# Designing a nanobody against an Mth938-like domain

A positively charged lysine sits among nonpolar neighbours on one strand of a bacterial Mth938-like domain-containing protein, our target. The binder is a nanobody that reaches this site with its three variable loops, CDR1, CDR2 and CDR3. Every structure and outcome here is a computer prediction, and none has been measured.

Target sequence: MATLELDENQAGYQIRAFKPGLIQVNDITFTQSIIISPDQLIENWAPQTAAALSAHALQLAVALKPDILLIGTGATHVFLPVEIYGELINQGIGVEIMDTSAACRTYNVLSAENRRVVAALIIQ

Starting binder: QVQLQESGGGLVQPGGSLRLSCAASGSILSIPLMGWYRQAPGKQREQVATITNHGRTKYADSVKGRFTISRDNAKNTVYLQMNSLKPEDTAVYYCNADSNVEDGGFEESWGQGTQVTVSS

This is the structural model for those sequences.
């Protein structure tokens, strides 16, 4: 697992393409789940399916200091038990859960705003 | 849509080597993902190896340490070096590319396949 960072003079991370198993961010191609913000990206995020998500796995997203956290659940929308994300809501984080394709589009729209968006994207 | 043509398959004894080539009809420089898949009779097609446009590779567990995927952007060609071949590697091998399309998706392109047969 590694964290990539952009220089302050670079354009922010944008998700160019997604399909189950493949995400392209700017010119970089990922084949495993990621957590992304406008200036930081965590690659090789451990959960590869929504069934593997846990509150513990989402703590990496908290480290990127989201105002809004998008959770992409993979190829389809998957219901998550409140135990997975509820503590994040208690911390004042806006949590939105959707399939990963929708999360990619929503992230791109929100990433240029003043509020800090983070997307935790399950690739499968 | 890029066209892909595989070559280099054939009959080889166990422990032998082959190098497969996948020639693309155009530039592969910006193609996000290319790879090799294989299909044995009566089995589903499985991923063998992939390589990203920045050179990151993935391998099926069954071929790690024996197979190497590489790309030559100047020749618009992707290779699969197959060493220490086993009868279980017998299959039709297909080249695949995932290219960007508008709307944030990918379009797959497949070659017609090349037969690899490993038998004593």
């Amino acid at each position: 697992m590694a964290t990539l960072e952009l220089d302050e003079n670079q354009a922010g991370y944008q998700i160019r393409a997604f399909k189950p198993g493949l995400i392209q961010v700017n010119d970089i191609t990922f084949t495993q789940s990621i957590i992304i913000s406008p200036d930081q990206l965590i690659e090789n995020w451990a959960p590869q399916t929504a069934a593997a998500l846990s509150a513990h796995a989402l703590q990496l997203a908290v480290a990127l200091k989201p105002d809004i956290l998008l959770i992409g659940t993979g190829a389809t929308h998957v219901f998550l038990p409140v135990e997975i994300y509820g503590e994040l809501i208690n911390q004042g984080i806006g949590v939105e859960i959707m399939d990963t394709s929708a999360a990619c589009r929503t992230y791109n729209v929100l990433s240029a705003e003043n509020r800090r968006v983070v997307a935790a994207l399950i690739i499968q | 849509q890029v066209q892909l043509q595989e070559s280099g398959g054939g009959l080889v004894q166990p422990g032998g080597s082959l190098r497969l080539s996948c020639a693309a009809s155009g530039s592969i420089l910006s193609i996000p993902l290319m790879g090799w898949y294989r299909q044995a009779p009566g089995k589903q097609r499985e991923q063998v190896a992939t390589i990203t446009n920045h050179g990151r590779t993935k391998y099926a567990d069954s071929v790690k340490g024996r197979f190497t995927i590489s790309r030559d952007n100047a020749k618009n060609t992707v290779y699969l070096q197959m060493n220490s071949l086993k009868p279980e590697d017998t299959a039709v091998y297909y080249c695949n590319a995932d290219s960007n399309v508008e709307d944030g998706g990918f379009e797959e392109s497949w070659g017609q396949g090349t037969q690899v047969t490993v038998s004593s």

Numbering runs sequentially along each chain, without an antibody numbering scheme. At the start, the lysine, target K19, forms salt bridges with binder D98 and E108, while binder R56 pairs with target E43. All mutations are in the binder, and each variant is built from and compared with the template, the best design so far.

## P32A, E102D and F106I

Q: Could P32A, E102D and F106I weaken the interaction with the target?

A: Unlikely; they should strengthen it, and the variant becomes the template. In CDR1, A32 keeps proline's backbone hydrogen bond to target T29. In CDR3, I106 covers target A17, K19 and L22 but gives up phenylalanine's contact with F18, and position 102 has no steady partner either way. Binder L33 gains contact with target T31, while binder G104 loses its backbone bond to F18. Smaller side chains may let the loops settle better, but no single mutation can take the credit.

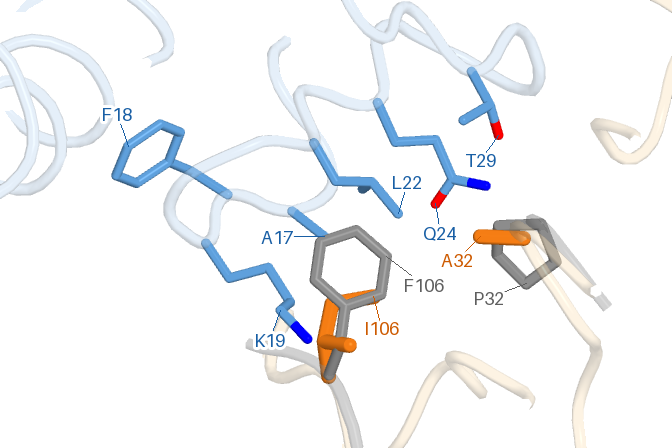
F106I and P32A near target A17, F18, K19, L22 and T29, with old side chains gray, new ones orange and target residues blue. The close-ups each come from a single predicted structure, whose polar contacts are dashed; only those that persist from model to model count as bonds in the text.

## S30D, H54N and N100L

Q: Is the variant with S30D, H54N and N100L a stronger binder?

A: No, it is predicted to bind about as well, so the template stays. In CDR2, N54 preserves histidine's hydrogen bond to the target D27 backbone and adds one to T29. In CDR3, L100 trades a hydrogen bond with target Q24 for packing, and S30D loses only a faint contact with target R16. These changes may each be minor, or they may cancel.

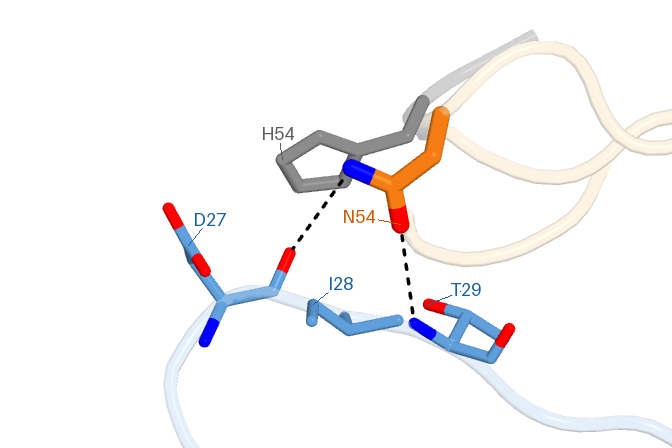
H54N beside target D27, I28 and T29.

## N100V

Q: Would you expect N100V to loosen this binder's hold on the target?

A: No, the predicted hold tightens, and N100V joins the template. Valine gives up asparagine's hydrogen bond to target Q24 and rests against both A17 and Q24, while binder I106 gains contact with target F18. A compact nonpolar group seems to suit this spot. The longer leucine reached Q24 but not A17, although it was not tried alone.

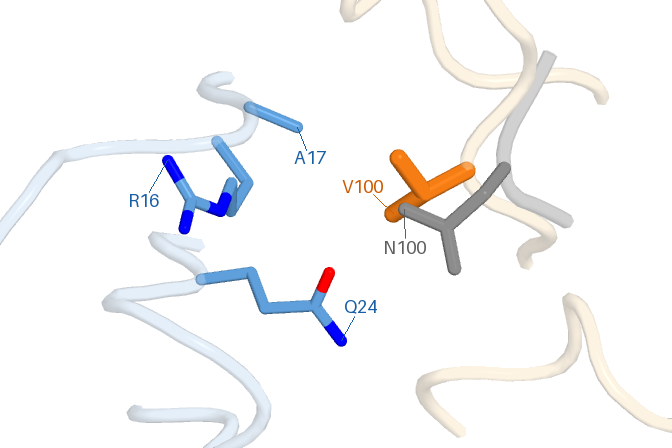
N100V beside target R16, A17 and Q24.

## T52H and N53L

Q: Could T52H and N53L weaken the interaction?

A: Yes, they likely weaken it greatly, and the variant is set aside. In the template's CDR2, T52 lies against target T29, and N53 hydrogen-bonds to T29 and the D27 backbone. The variant has no reliable modelled position on the target. Histidine may crowd the site, and leucine's side chain cannot form hydrogen bonds, so either could be responsible.

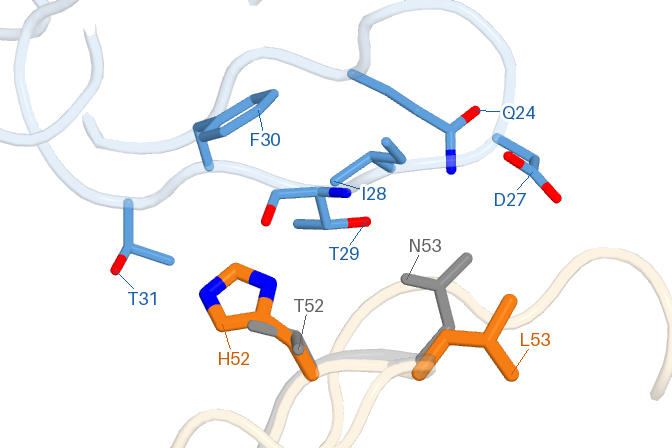
N53L and T52H laid onto the earlier design's pose, near target D27, I28 and T29.

## H54Y and E108G

Q: Does the variant with H54Y and E108G bind more strongly?

A: No, it is a weaker binder in the prediction, and the template stands. Y54 still touches target D27 and I28 but lacks histidine's hydrogen bond to the D27 backbone. Glycine at CDR3 position 108 removes a salt bridge to target K19. Either loss could explain the decline.

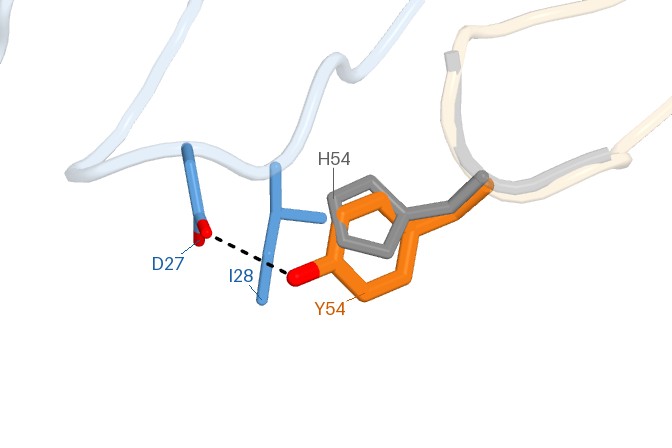
H54Y beside target D27 and I28.

## N53I

Q: Would you expect N53I to loosen the hold?

A: Yes, the predicted hold loosens sharply, so N53 stays. Isoleucine cannot reproduce asparagine's hydrogen bonds to target D27 and T29, and the binder no longer docks convincingly. This mutation acts alone, which suggests that the amide of N53 anchors CDR2 and that losing it could also account for the N53L result.

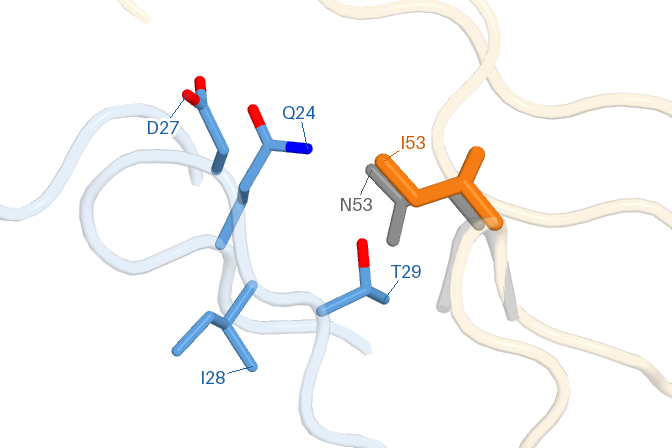
N53I near target Q24, D27, I28 and T29.

## I28T and G105T

Q: Could I28T and G105T weaken the interaction?

A: Unlikely; it should grow stronger, and both mutations enter the template. Neither binder position 28 in CDR1 nor 105 in CDR3 touches the target steadily, before or after, so contacts do not explain the gain. Threonine is less flexible than glycine and might steady CDR3, but that is only a guess.

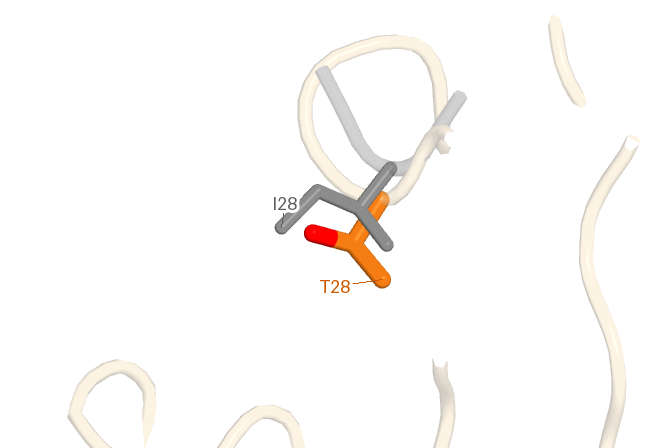
I28T, with no target residue close enough to be drawn.

## L33E, R56Y and D98Y

Q: Do L33E, R56Y and D98Y make a stronger binder?

A: No, predicted binding is far weaker, and none is kept. In CDR1, E33 only grazes target L22 and T31, where leucine packed. In CDR2, Y56 exchanges the salt bridge to target E43 for a hydrogen bond. In CDR3, Y98 lies against target K19 and L22 but carries no charge, and binder E108 loses its bridge to K19 too. Stripping the lysine of both partners and placing a charge near L22 are plausible causes.

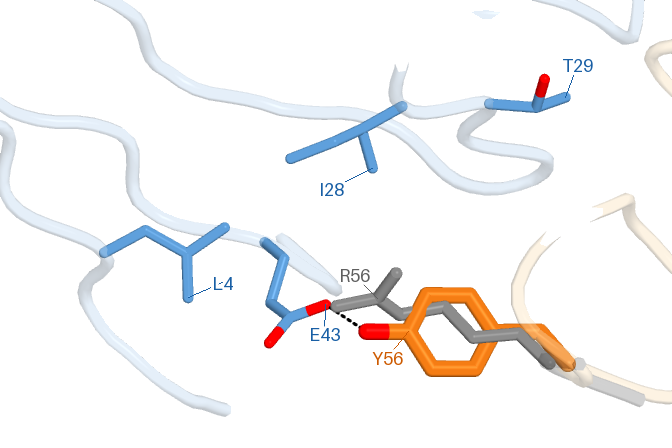
R56Y near target L4, I28, T29 and E43.

## H54F and R56L

Q: Would you expect H54F and R56L to loosen the hold?

A: Yes, it loosens greatly in the model, and the template is retained. Like tyrosine, F54 keeps the packing on target D27 and I28 without the hydrogen bond to D27. L56 loses the salt bridge to target E43 and finds no other partner. The repeated pattern at 54 hints that its hydrogen bond matters, although neither ring was tried alone.

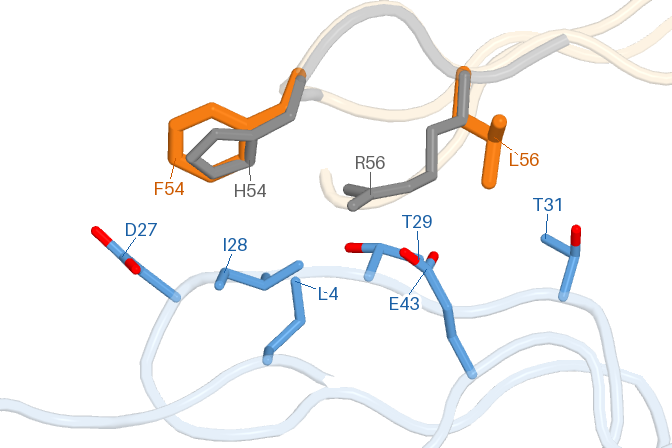
H54F and R56L near target D27, I28, T29 and E43.

## L29D, K58N and V101L

Q: Could L29D, K58N and V101L weaken the interaction?

A: Unlikely; it should stay similar, and the template is unchanged. In CDR2, N58 loses lysine's hydrogen bond to the target T31 backbone and merely brushes T31 and Q32. Binder position 29 makes no steady contact, and 101 only skims target R16 with either side chain. The bond from K58 therefore looks dispensable.

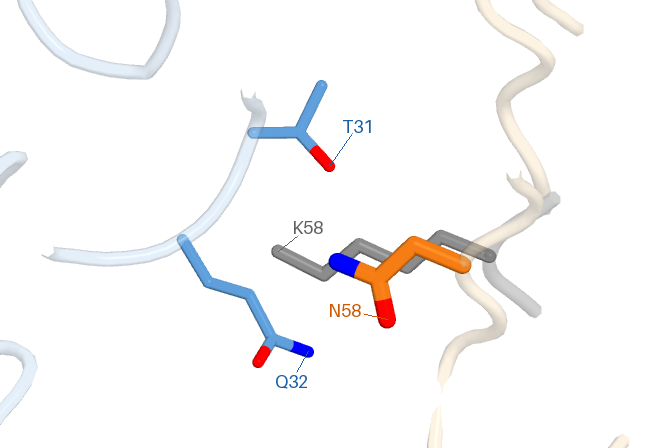
K58N beside target T31 and Q32.

## A32S, D102G and I106L

Q: Is the variant with A32S, D102G and I106L a stronger binder?

A: No, it is predicted to be much weaker and is dropped. In the template, A32 rests on target T29, I106 covers target A17, F18 and K19, and D102 grazes target R16. The variant has no dependable docked structure, so its contacts cannot be read. A new hydroxyl, a looser loop or a differently branched side chain could each disturb the fit.

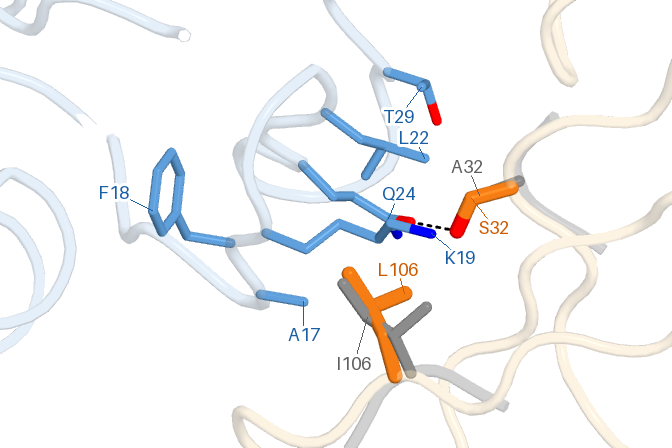
I106L and A32S near target A17, F18, K19 and T29.

## L29D and R56S

Q: Would you expect L29D and R56S to loosen the hold?

A: No, the predicted hold is about the same, and the template stays. Binder D29 again has no steady partner, and S56 gives up the salt bridge to target E43. That bridge appears optional, perhaps because water competes well for the two charges. Its loss alone probably does not explain the declines with R56Y or R56L.

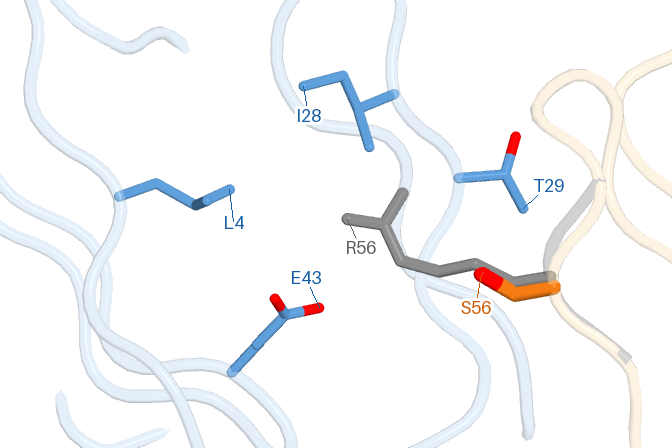
R56S near target L4, I28, T29 and E43.

## T52S, R56P and G104A

Q: Could T52S, R56P and G104A weaken the interaction?

A: Yes, they likely weaken it severely, so none is carried forward. S52 still meets target T29, and A104, like glycine, only skims target R16 and A17. P56 loses the bridge to target E43, but so did serine. The contacts leave the drop unexplained; proline at 56 or the loss of glycine at 104 may strain a loop.

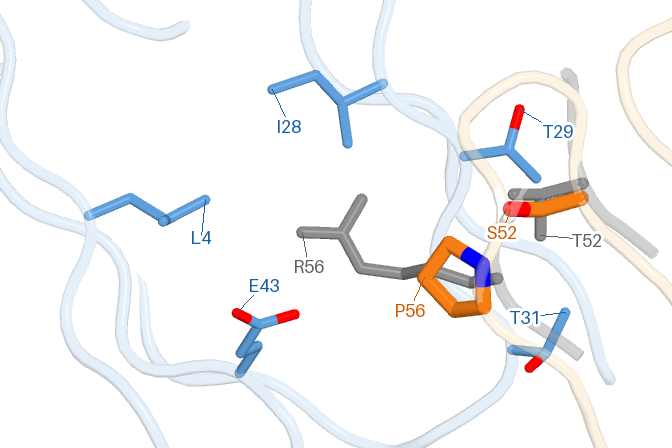
T52S and R56P near target T29, T31 and E43.

## L33G, G104S and I106F

Q: Do L33G, G104S and I106F give a stronger binder?

A: No, the prediction is for a far weaker one, and the template holds. S104 gains backbone hydrogen bonds to target R16 and F18, and F106 extends its packing to target L22, I23 and Q24. G33, however, loses leucine's contacts with target L22 and T31. Added contacts do not guarantee improvement. The loss of L33 is a suspect, as it was with L33E, though the CDR3 mutations may contribute.

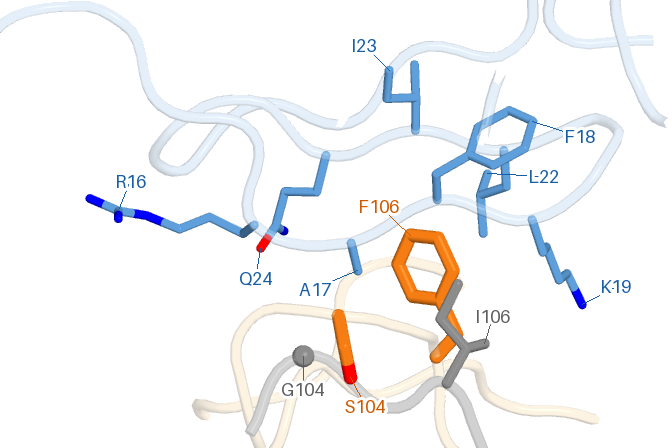
I106F and G104S near target R16, A17, F18, K19, L22, I23 and Q24.

## L29D

Q: Would you expect L29D to loosen the hold?

A: No, the modelled hold is essentially unchanged, and L29 stays. Neither side chain at this CDR1 position steadily contacts the target. Its neutrality alone makes it less likely that L29D masked a cost of K58N or R56S.

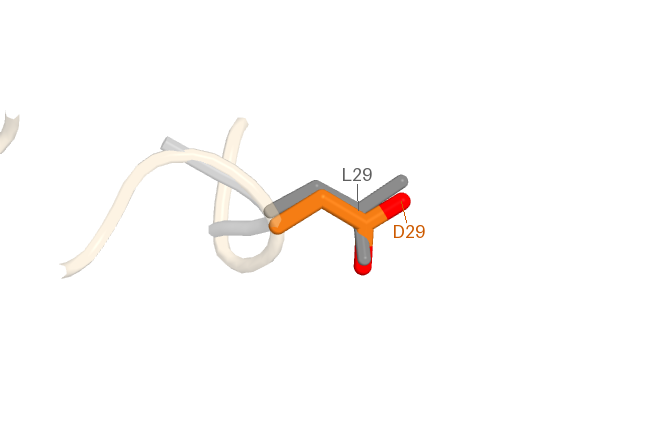
L29D, with no target residue close enough to be drawn.

## What this target wants

The best design carries I28T, P32A, N100V, E102D, G105T and F106I. It is predicted to bind far better than the start, with moderate confidence in its modelled interface.

Final binder: QVQLQESGGGLVQPGGSLRLSCAASGSTLSIALMGWYRQAPGKQREQVATITNHGRTKYADSVKGRFTISRDNAKNTVYLQMNSLKPEDTAVYYCNADSVVDDGTIEESWGQGTQVTVSS

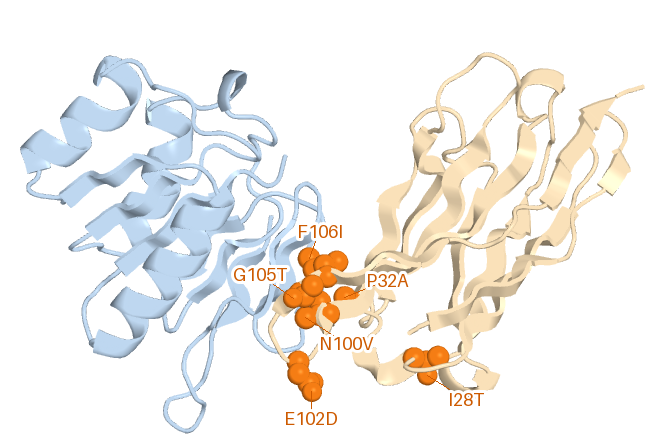
The whole final complex, with the target pale blue, the binder pale orange and side chains that differ from the start as orange spheres.

Around target D27 to T29, the predictions favor hydrogen bonding from CDR2, most clearly by asparagine at binder position 53. Position 54 seems to need a similar ability, from histidine or asparagine, with A32 and T52 fitting against target T29.

From target A17 to Q24, they favor nonpolar binder side chains of modest size: valine at 100 and, on evidence from combined mutations, leucine at 33 and isoleucine at 106. They also favor keeping binder D98 and E108 as acidic partners for target K19. Binder position 29, the salt bridge from R56 and the hydrogen bond from K58 appear less important.

The clearest thing to avoid is a nonpolar side chain at binder position 53. With less certainty, the predictions also disfavor tyrosine or phenylalanine at 54, glutamate or glycine at 33, proline at 56, replacing glycine at 104, and taking acidic partners away from target K19.